User: The target is aspartate 1-decarboxylase: MILNMLKGKIHRATVTQADLNYMGSITIDKTLIDAAGILENEKVQIVDNNNGARLETYVIPGKRDSGIICLNGAAARLVQPGDEIIIIAYAQIIESEAKTYKPKVVFVNDDNTIKEITNYEFNE

The starting nanobody, numbered sequentially along its chain like the target, is: QVQLQESGGGLVQPGGSLRLSCAASGFTSSDYNMSWVRQAPGEGREWVSYILRNGKYTYYADSVKGRFTIARDNVKNTLYLLMDSLKSDDTAVYYCARTRKGARGPYQLSHLDVWGQGTQVTVSS

Modelled complex:
Amino acid sequence: MILNMLKGKIHRATVTQADLNYMGSITIDKTLIDAAGILENEKVQIVDNNNGARLETYVIPGKRDSGIICLNGAAARLVQPGDEIIIIAYAQIIESEAKTYKPKVVFVNDDNTIKEITNYEFNE
Amino acid sequence: QVQLQESGGGLVQPGGSLRLSCAASGFTSSDYNMSWVRQAPGEGREWVSYILRNGKYTYYADSVKGRFTIARDNVKNTLYLLMDSLKSDDTAVYYCARTRKGARGPYQLSHLDVWGQGTQVTVSS
């Protein structure tokens, strides 16, 4: 059995721009996606904590250490600058390997600088 | 003692401009995100604008976008709101406010832990 498992997450990022005039995508500071193990053109899920929207789009790398999180095209209709979002990448993993698989979870500050990188969501 | 003090309000004609200032004392303003909030007569408080502690990003309510500009000078511990193209609907008491540490984002007045006394802005037709 192949399972869809959490591969990487950018947690509580702040949307910096929303631009209806570009191709549908999300532009993300390359330092963040490298830390989360997310590649250019990879599909990600976006969850908006302010309005409950959930959407899928693909990633375009933004300038390193810029803090950019920009939703482009149709995705920009679902979010606004200042919204808090979660960016989630999944991987298909064979069940036997999934039991030991450890995702990369990137916690960010509200300026989208890295606060912490973990292999689990910290709750203690 | 932690305080915020607004100034620069007054009476202005429609289409006019004002610059509000907010002096912070008793804390280092560069450690905190800051907001402007307004309250029109008989209305609830409405978030107007928000700026990160380092000034990197600014955010605006749709009702003021393109007309108002938030800025900060962390050396002077001062927050500003530059208001252009004022309308009668902008008549309100304007407050500066500090976001408590750990809280994020605009729109959420419950995240604001220190408030100034407010300054009156009146746009008379």
């Amino acid at each position: 059995m192949i399972l869809n498992m959490l591969k990487g997450k950018i947690h509580r990022a702040t949307v910096t721009q929303a631009d209806l005039n570009y191709m549908g995508s999300i532009t993300i500071d390359k330092t963040l996606i490298d830390a989360a193990g997310i590649l250019e053109n990879e599909k990600v899920q976006i969850v908006d904590n302010n309005n409950g929207a959930r959407l899928e789009t693909y990633v375009i790398p933004g300038k390193r250490d810029s803090g950019i999180i920009c939703l482009n095209g149709a995705a920009a209709r679902l979010v606004q600058p200042g919204d808090e979002i979660i960016i989630i990448a999944y991987a298909q993993i064979i069940e036997s390997e999934a039991k030991t698989y450890k995702p990369k979870v990137v916690f960010v500050n509200d300026d989208n600088t890295i606060k912490e990188i973990t292999n689990y969501e910290f709750n203690e | 003692q932690v305080q915020l003090q607004e100034s620069g309000g007054g009476l202005v004609q429609p289409g006019g401009s004002l610059r509000l200032s907010c002096a912070a004392s008793g804390f280092t303003s560069s450690d905190y995100n800051m907001s402007w909030v307004r309250q029109a007569p008989g209305e609830g408080r409405e978030w107007v604008s928000y700026i990160l502690r380092n000034g990197k990003y600014t955010y605006y309510a749709d009702s003021v976008k393109g007309r108002f500009t938030i800025a900060r000078d962390n050396v002077k511990n001062t927050l500003y709101l530059l208001m252009d193209s004022l309308k009668s609907d902008d008549t309100a008491v304007y407050y500066c406010a500090r976001t408590r540490k750990g809280a994020r984002g605009p729109y959420q007045l419950s995240h604001l832990d220190v408030w100034g006394q407010g300054t009156q802005v009146t746009v008379s037709s």

Model: All structures and binding effects discussed here are inferred by computation, not observed.

User: Is the binder edit Y59P beneficial, detrimental or neutral?

Model: Strongly detrimental, by prediction. In the binder's CDR2, Y59 rests against target P81 and G82; with proline, no reliable complex emerges. Proline removes the aromatic surface and may also distort the backbone.

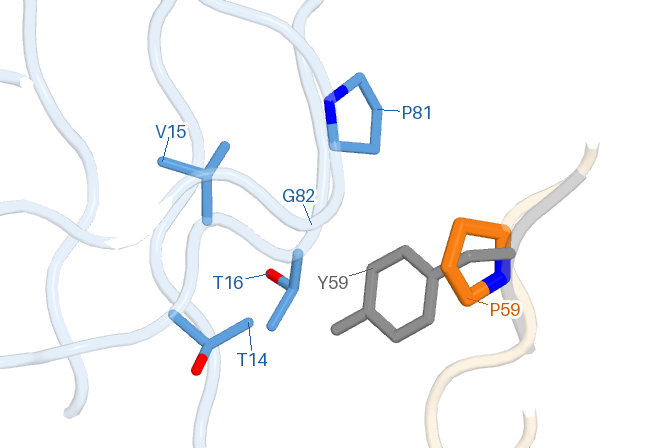
Y59P is overlaid on the earlier pose near target P81 and G82, with the old side chain gray, the new one orange and target residues blue. These views use one predicted model apiece and draw its polar contacts as dashes; a bond that most other predictions lack is treated as absent in the text.

User: Is Y107R an upgrade or a downgrade?

Model: A predicted upgrade, making it the best design so far. In CDR3, tyrosine only leans on target Q80. Arginine keeps that contact, hydrogen-bonds to Q80 and the P81 backbone, and forms a salt bridge with target D83. Elsewhere, binder Y57 gains contact with target D111, while binder R53 loses its salt bridge to D111 and binder K56 its bond to the target's S66 backbone. The new polar pairing probably outweighs those losses.

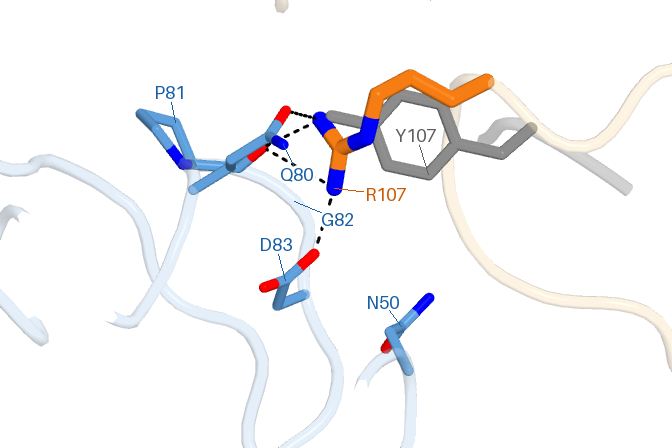
Y107R is shown with target Q80, P81 and D83.

User: Does R104G make a stronger binder?

Model: No, it is predicted to be far weaker, with no dependable pose. The binder's CDR3 residue R104 lies against target R12, N109 and D110 and hydrogen-bonds to the R12 and V108 backbones. Glycine removes the positive charge near R12, but also a side chain that apparently anchors the loop.

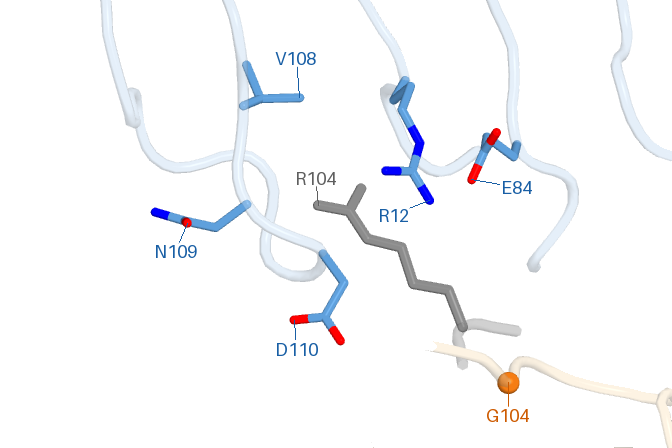
R104G is overlaid on the earlier pose near target R12, V108, N109 and D110.

User: Does Y57H undermine what the best design so far does well?

Model: No, the prediction improves, and the edit is kept. In CDR2, histidine retains tyrosine's contacts with target T16, G67 and D111 and its hydrogen bond to the S66 backbone. The bond to the G67 backbone disappears, as does that between binder R107 and target Q80, so the contacts do not explain the gain.

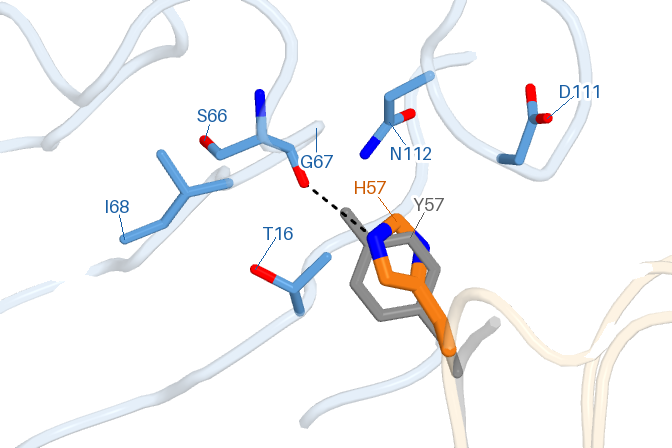
Y57H is shown with target T16, S66, G67 and D111.

User: With R53T, does binding drop?

Model: Yes, computed binding drops steeply. Binder R53, in CDR2, forms a salt bridge with target D110, and the variant has no convincing placement. Threonine is short and uncharged, so it presumably cannot replace that attraction.

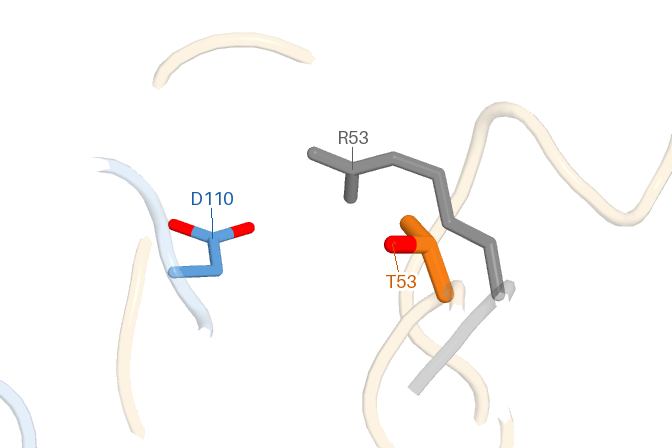
R53T is shown with target D110.

User: Does L52K/R104P compromise recognition of the target?

Model: Yes, modelled recognition is severely compromised. Binder L52, in CDR2, sits against target D110 and D111, and binder R104 grips the target backbone. With both replaced, no clear binding mode remains, and the damage cannot be apportioned between them.

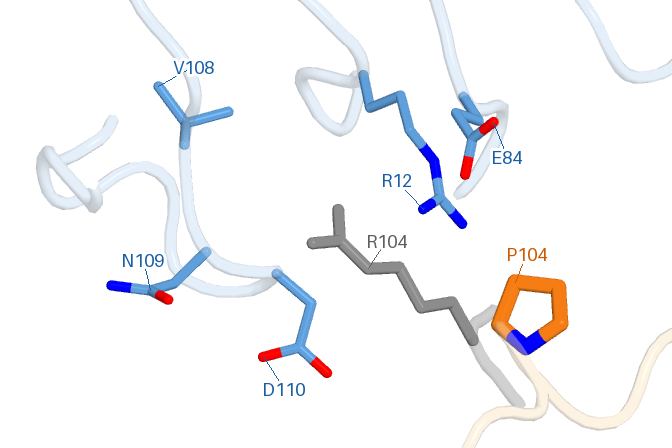
R104P is overlaid on the earlier pose near target R12, V108 and D110.

User: Which label fits L52N/N54L: beneficial, detrimental or neutral?

Model: Detrimental, by a wide predicted margin. In CDR2, leucine 52 touches target D110 and D111, and asparagine 54 hydrogen-bonds to D111. Swapping them leaves no trustworthy complex, suggesting that the placement of nonpolar and polar groups matters, though neither edit is isolated.

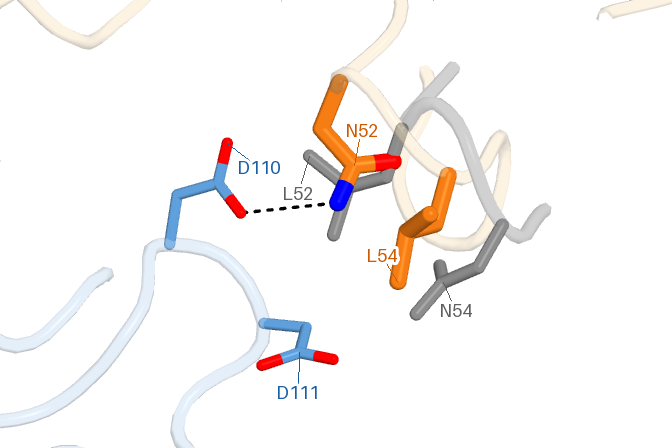
L52N/N54L is shown with target D110 and D111.

User: For binding, is P106N an upgrade or a downgrade?

Model: A large computed downgrade. Binder P106, in CDR3, rests on target G82, while the asparagine variant has no well-defined pose. A polar amide may be costly to bury against glycine, which offers no side chain to pair with.

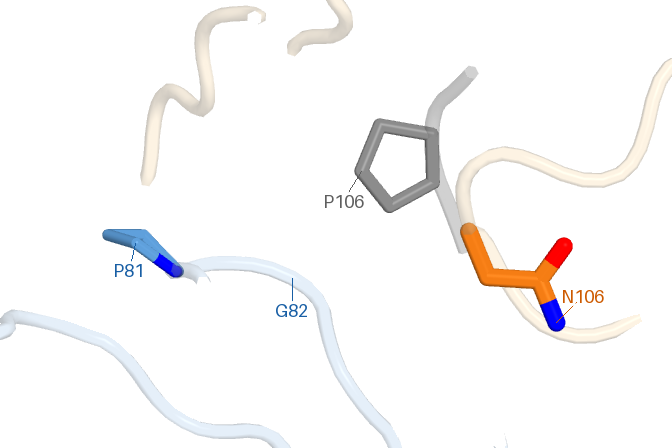
P106N is shown with target P81 and G82.

User: Is the P106V variant a stronger binder?

Model: No, it is expected to bind about as well, so the best design so far keeps proline. Valine also covers target G82, and binder R104 gains a hydrogen bond to the target's N109 backbone. A compact nonpolar side chain seems sufficient, even without proline's ring.

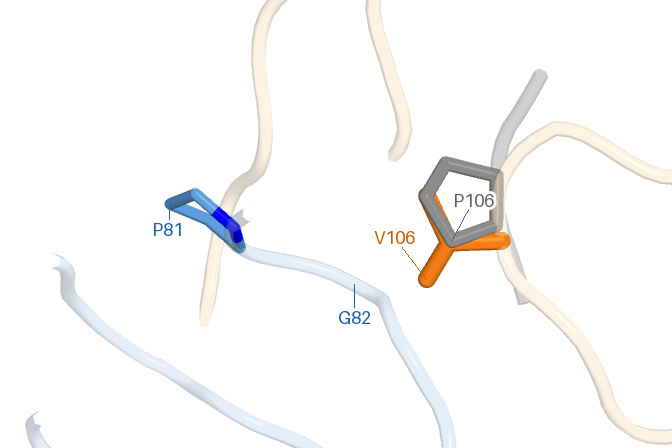
P106V is shown with target P81 and G82.

User: Does L52K/R107Y undermine the best design so far?

Model: Yes, badly, according to the prediction, which finds no reliable pose. Lysine replaces the leucine against target D110 and D111, and tyrosine cannot supply arginine's salt bridge to target D83. Undoing the helpful Y107R probably contributes, but lysine's share is unresolved.

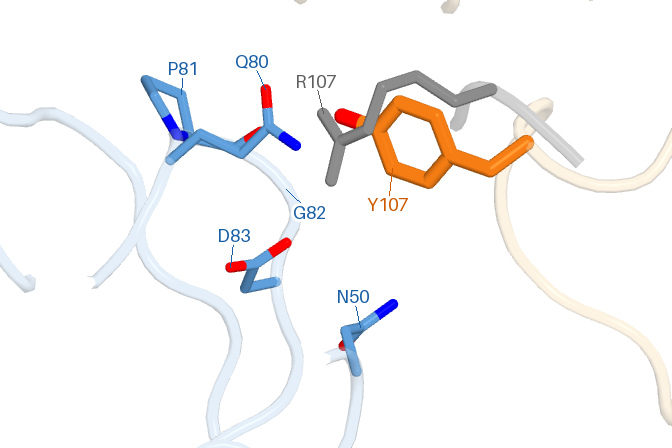
R107Y is overlaid on the earlier pose near target Q80, P81 and D83.

User: Judge L52I: does binding drop?

Model: Yes, predicted binding falls sharply. Isoleucine still touches target D110 and D111, but binder H57 loses its packing against target T16 and G67. New hydrogen bonds, from the binder's G102 backbone to target R12 and from binder R107 to target Q80, do not compensate. Branching closer to the backbone may disturb how CDR2 sits.

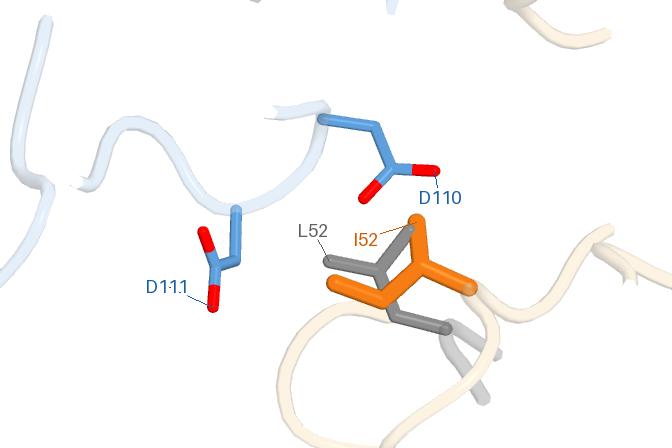
L52I is shown with target D110 and D111.

User: Does L52I/P106V compromise recognition?

Model: Yes, computed recognition suffers, though less than with L52I alone. Binder V106 keeps the contact with target G82, but binder I52 touches target D111 without D110, and binder N54 loses its hydrogen bond to D111. Again, isoleucine appears to unsettle its CDR2 neighbors.

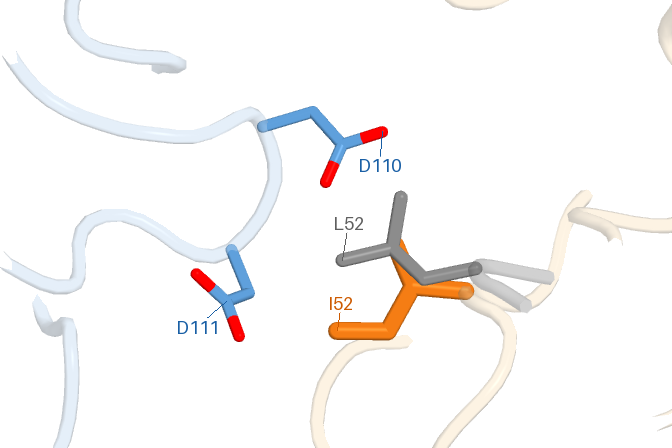
L52I is shown beside target D110 and D111.

User: Would you call L52Y beneficial, detrimental or neutral?

Model: Highly detrimental in the prediction. Leucine fits against target D110 and D111, whereas tyrosine yields no credible complex. Its ring is plausibly too bulky for that space.

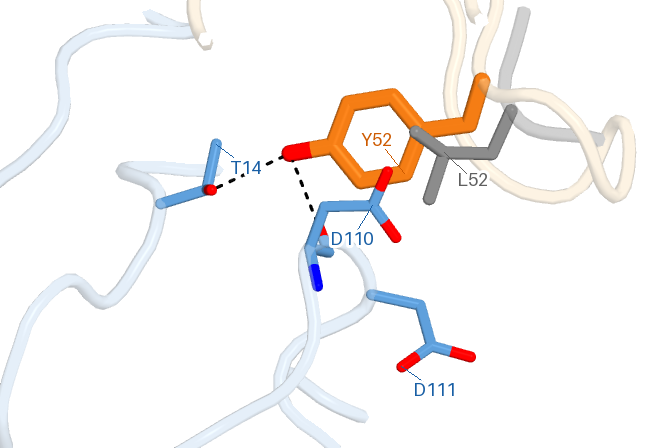
L52Y is shown with target T14, D110 and D111.

User: Is H57F/P106V an upgrade or a downgrade?

Model: A modelled upgrade, and both edits enter the best design so far. Binder F57 lies against target T16, G67 and D111, giving up histidine's bond to the S66 backbone. Binder V106 covers target G82, and binder R104 adds a bond to the target's N109 backbone. Since P106V alone is about neutral, the gain probably comes from H57F or the combination. Ring packing may matter more than hydrogen bonding at position 57.

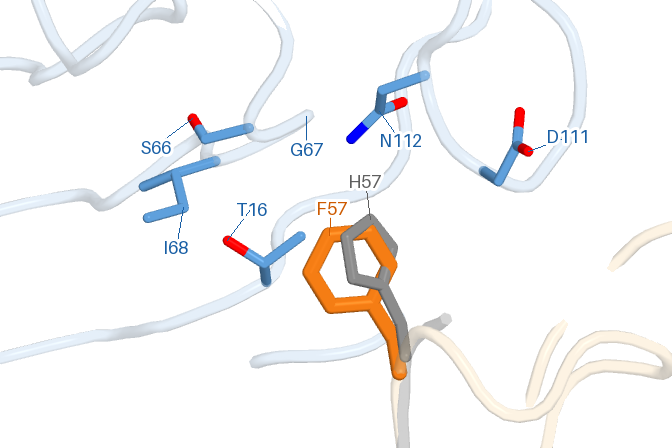
H57F is shown with target T16, S66, G67 and D111.

User: Does N33Y/R104A give a stronger binder?

Model: No, a much weaker one is predicted, with no settled pose. Binder N33, in CDR1, hydrogen-bonds to target D110, and binder R104 bonds to the backbones of target R12, V108 and N109. Tyrosine may crowd D110 and alanine lacks arginine's reach, but their effects cannot be separated.

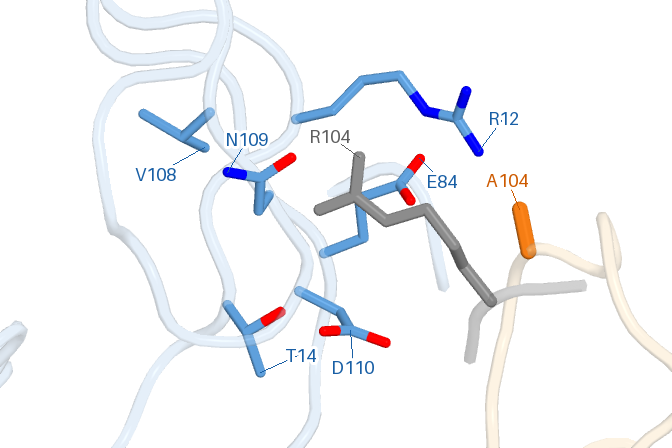
R104A is overlaid on the earlier pose near target R12, V108, N109 and D110.

User: Which design is best overall?

Model: The one carrying Y57F/P106V/Y107R relative to the start. It is predicted to bind far better than the starting nanobody, with a confidently modelled interface.

Its sequence is: QVQLQESGGGLVQPGGSLRLSCAASGFTSSDYNMSWVRQAPGEGREWVSYILRNGKFTYYADSVKGRFTIARDNVKNTLYLLMDSLKSDDTAVYYCARTRKGARGVRQLSHLDVWGQGTQVTVSS

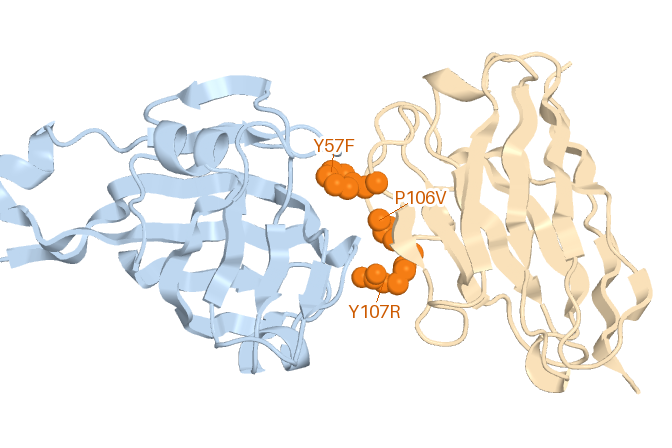
The whole final complex shows the target in pale blue, the binder in pale orange and the side chains of Y57F/P106V/Y107R as orange spheres.

User: What does this target want from a binder?

Model: The predictions favor arginines at two CDR3 positions: 104, reaching the target backbone at R12, V108 and N109, and 107, pairing with target D83. Between them, binder position 106 suits compact, nonpolar proline or valine against target G82.

Around target D110 and D111, they favor leucine at binder position 52, with N33 and N54 supplying hydrogen bonds, although neither asparagine is edited alone. Binder R53 also appears worth keeping, though its salt bridge is not among the final modelled contacts. Aromatic rings complete the interface: binder F57 against target T16, G67 and D111, and binder Y59 against target T14, P81 and G82.

In the binder, the predictions disfavor shortening R53 or R104, putting proline at 59 or asparagine at 106, and reshaping L52, even to isoleucine.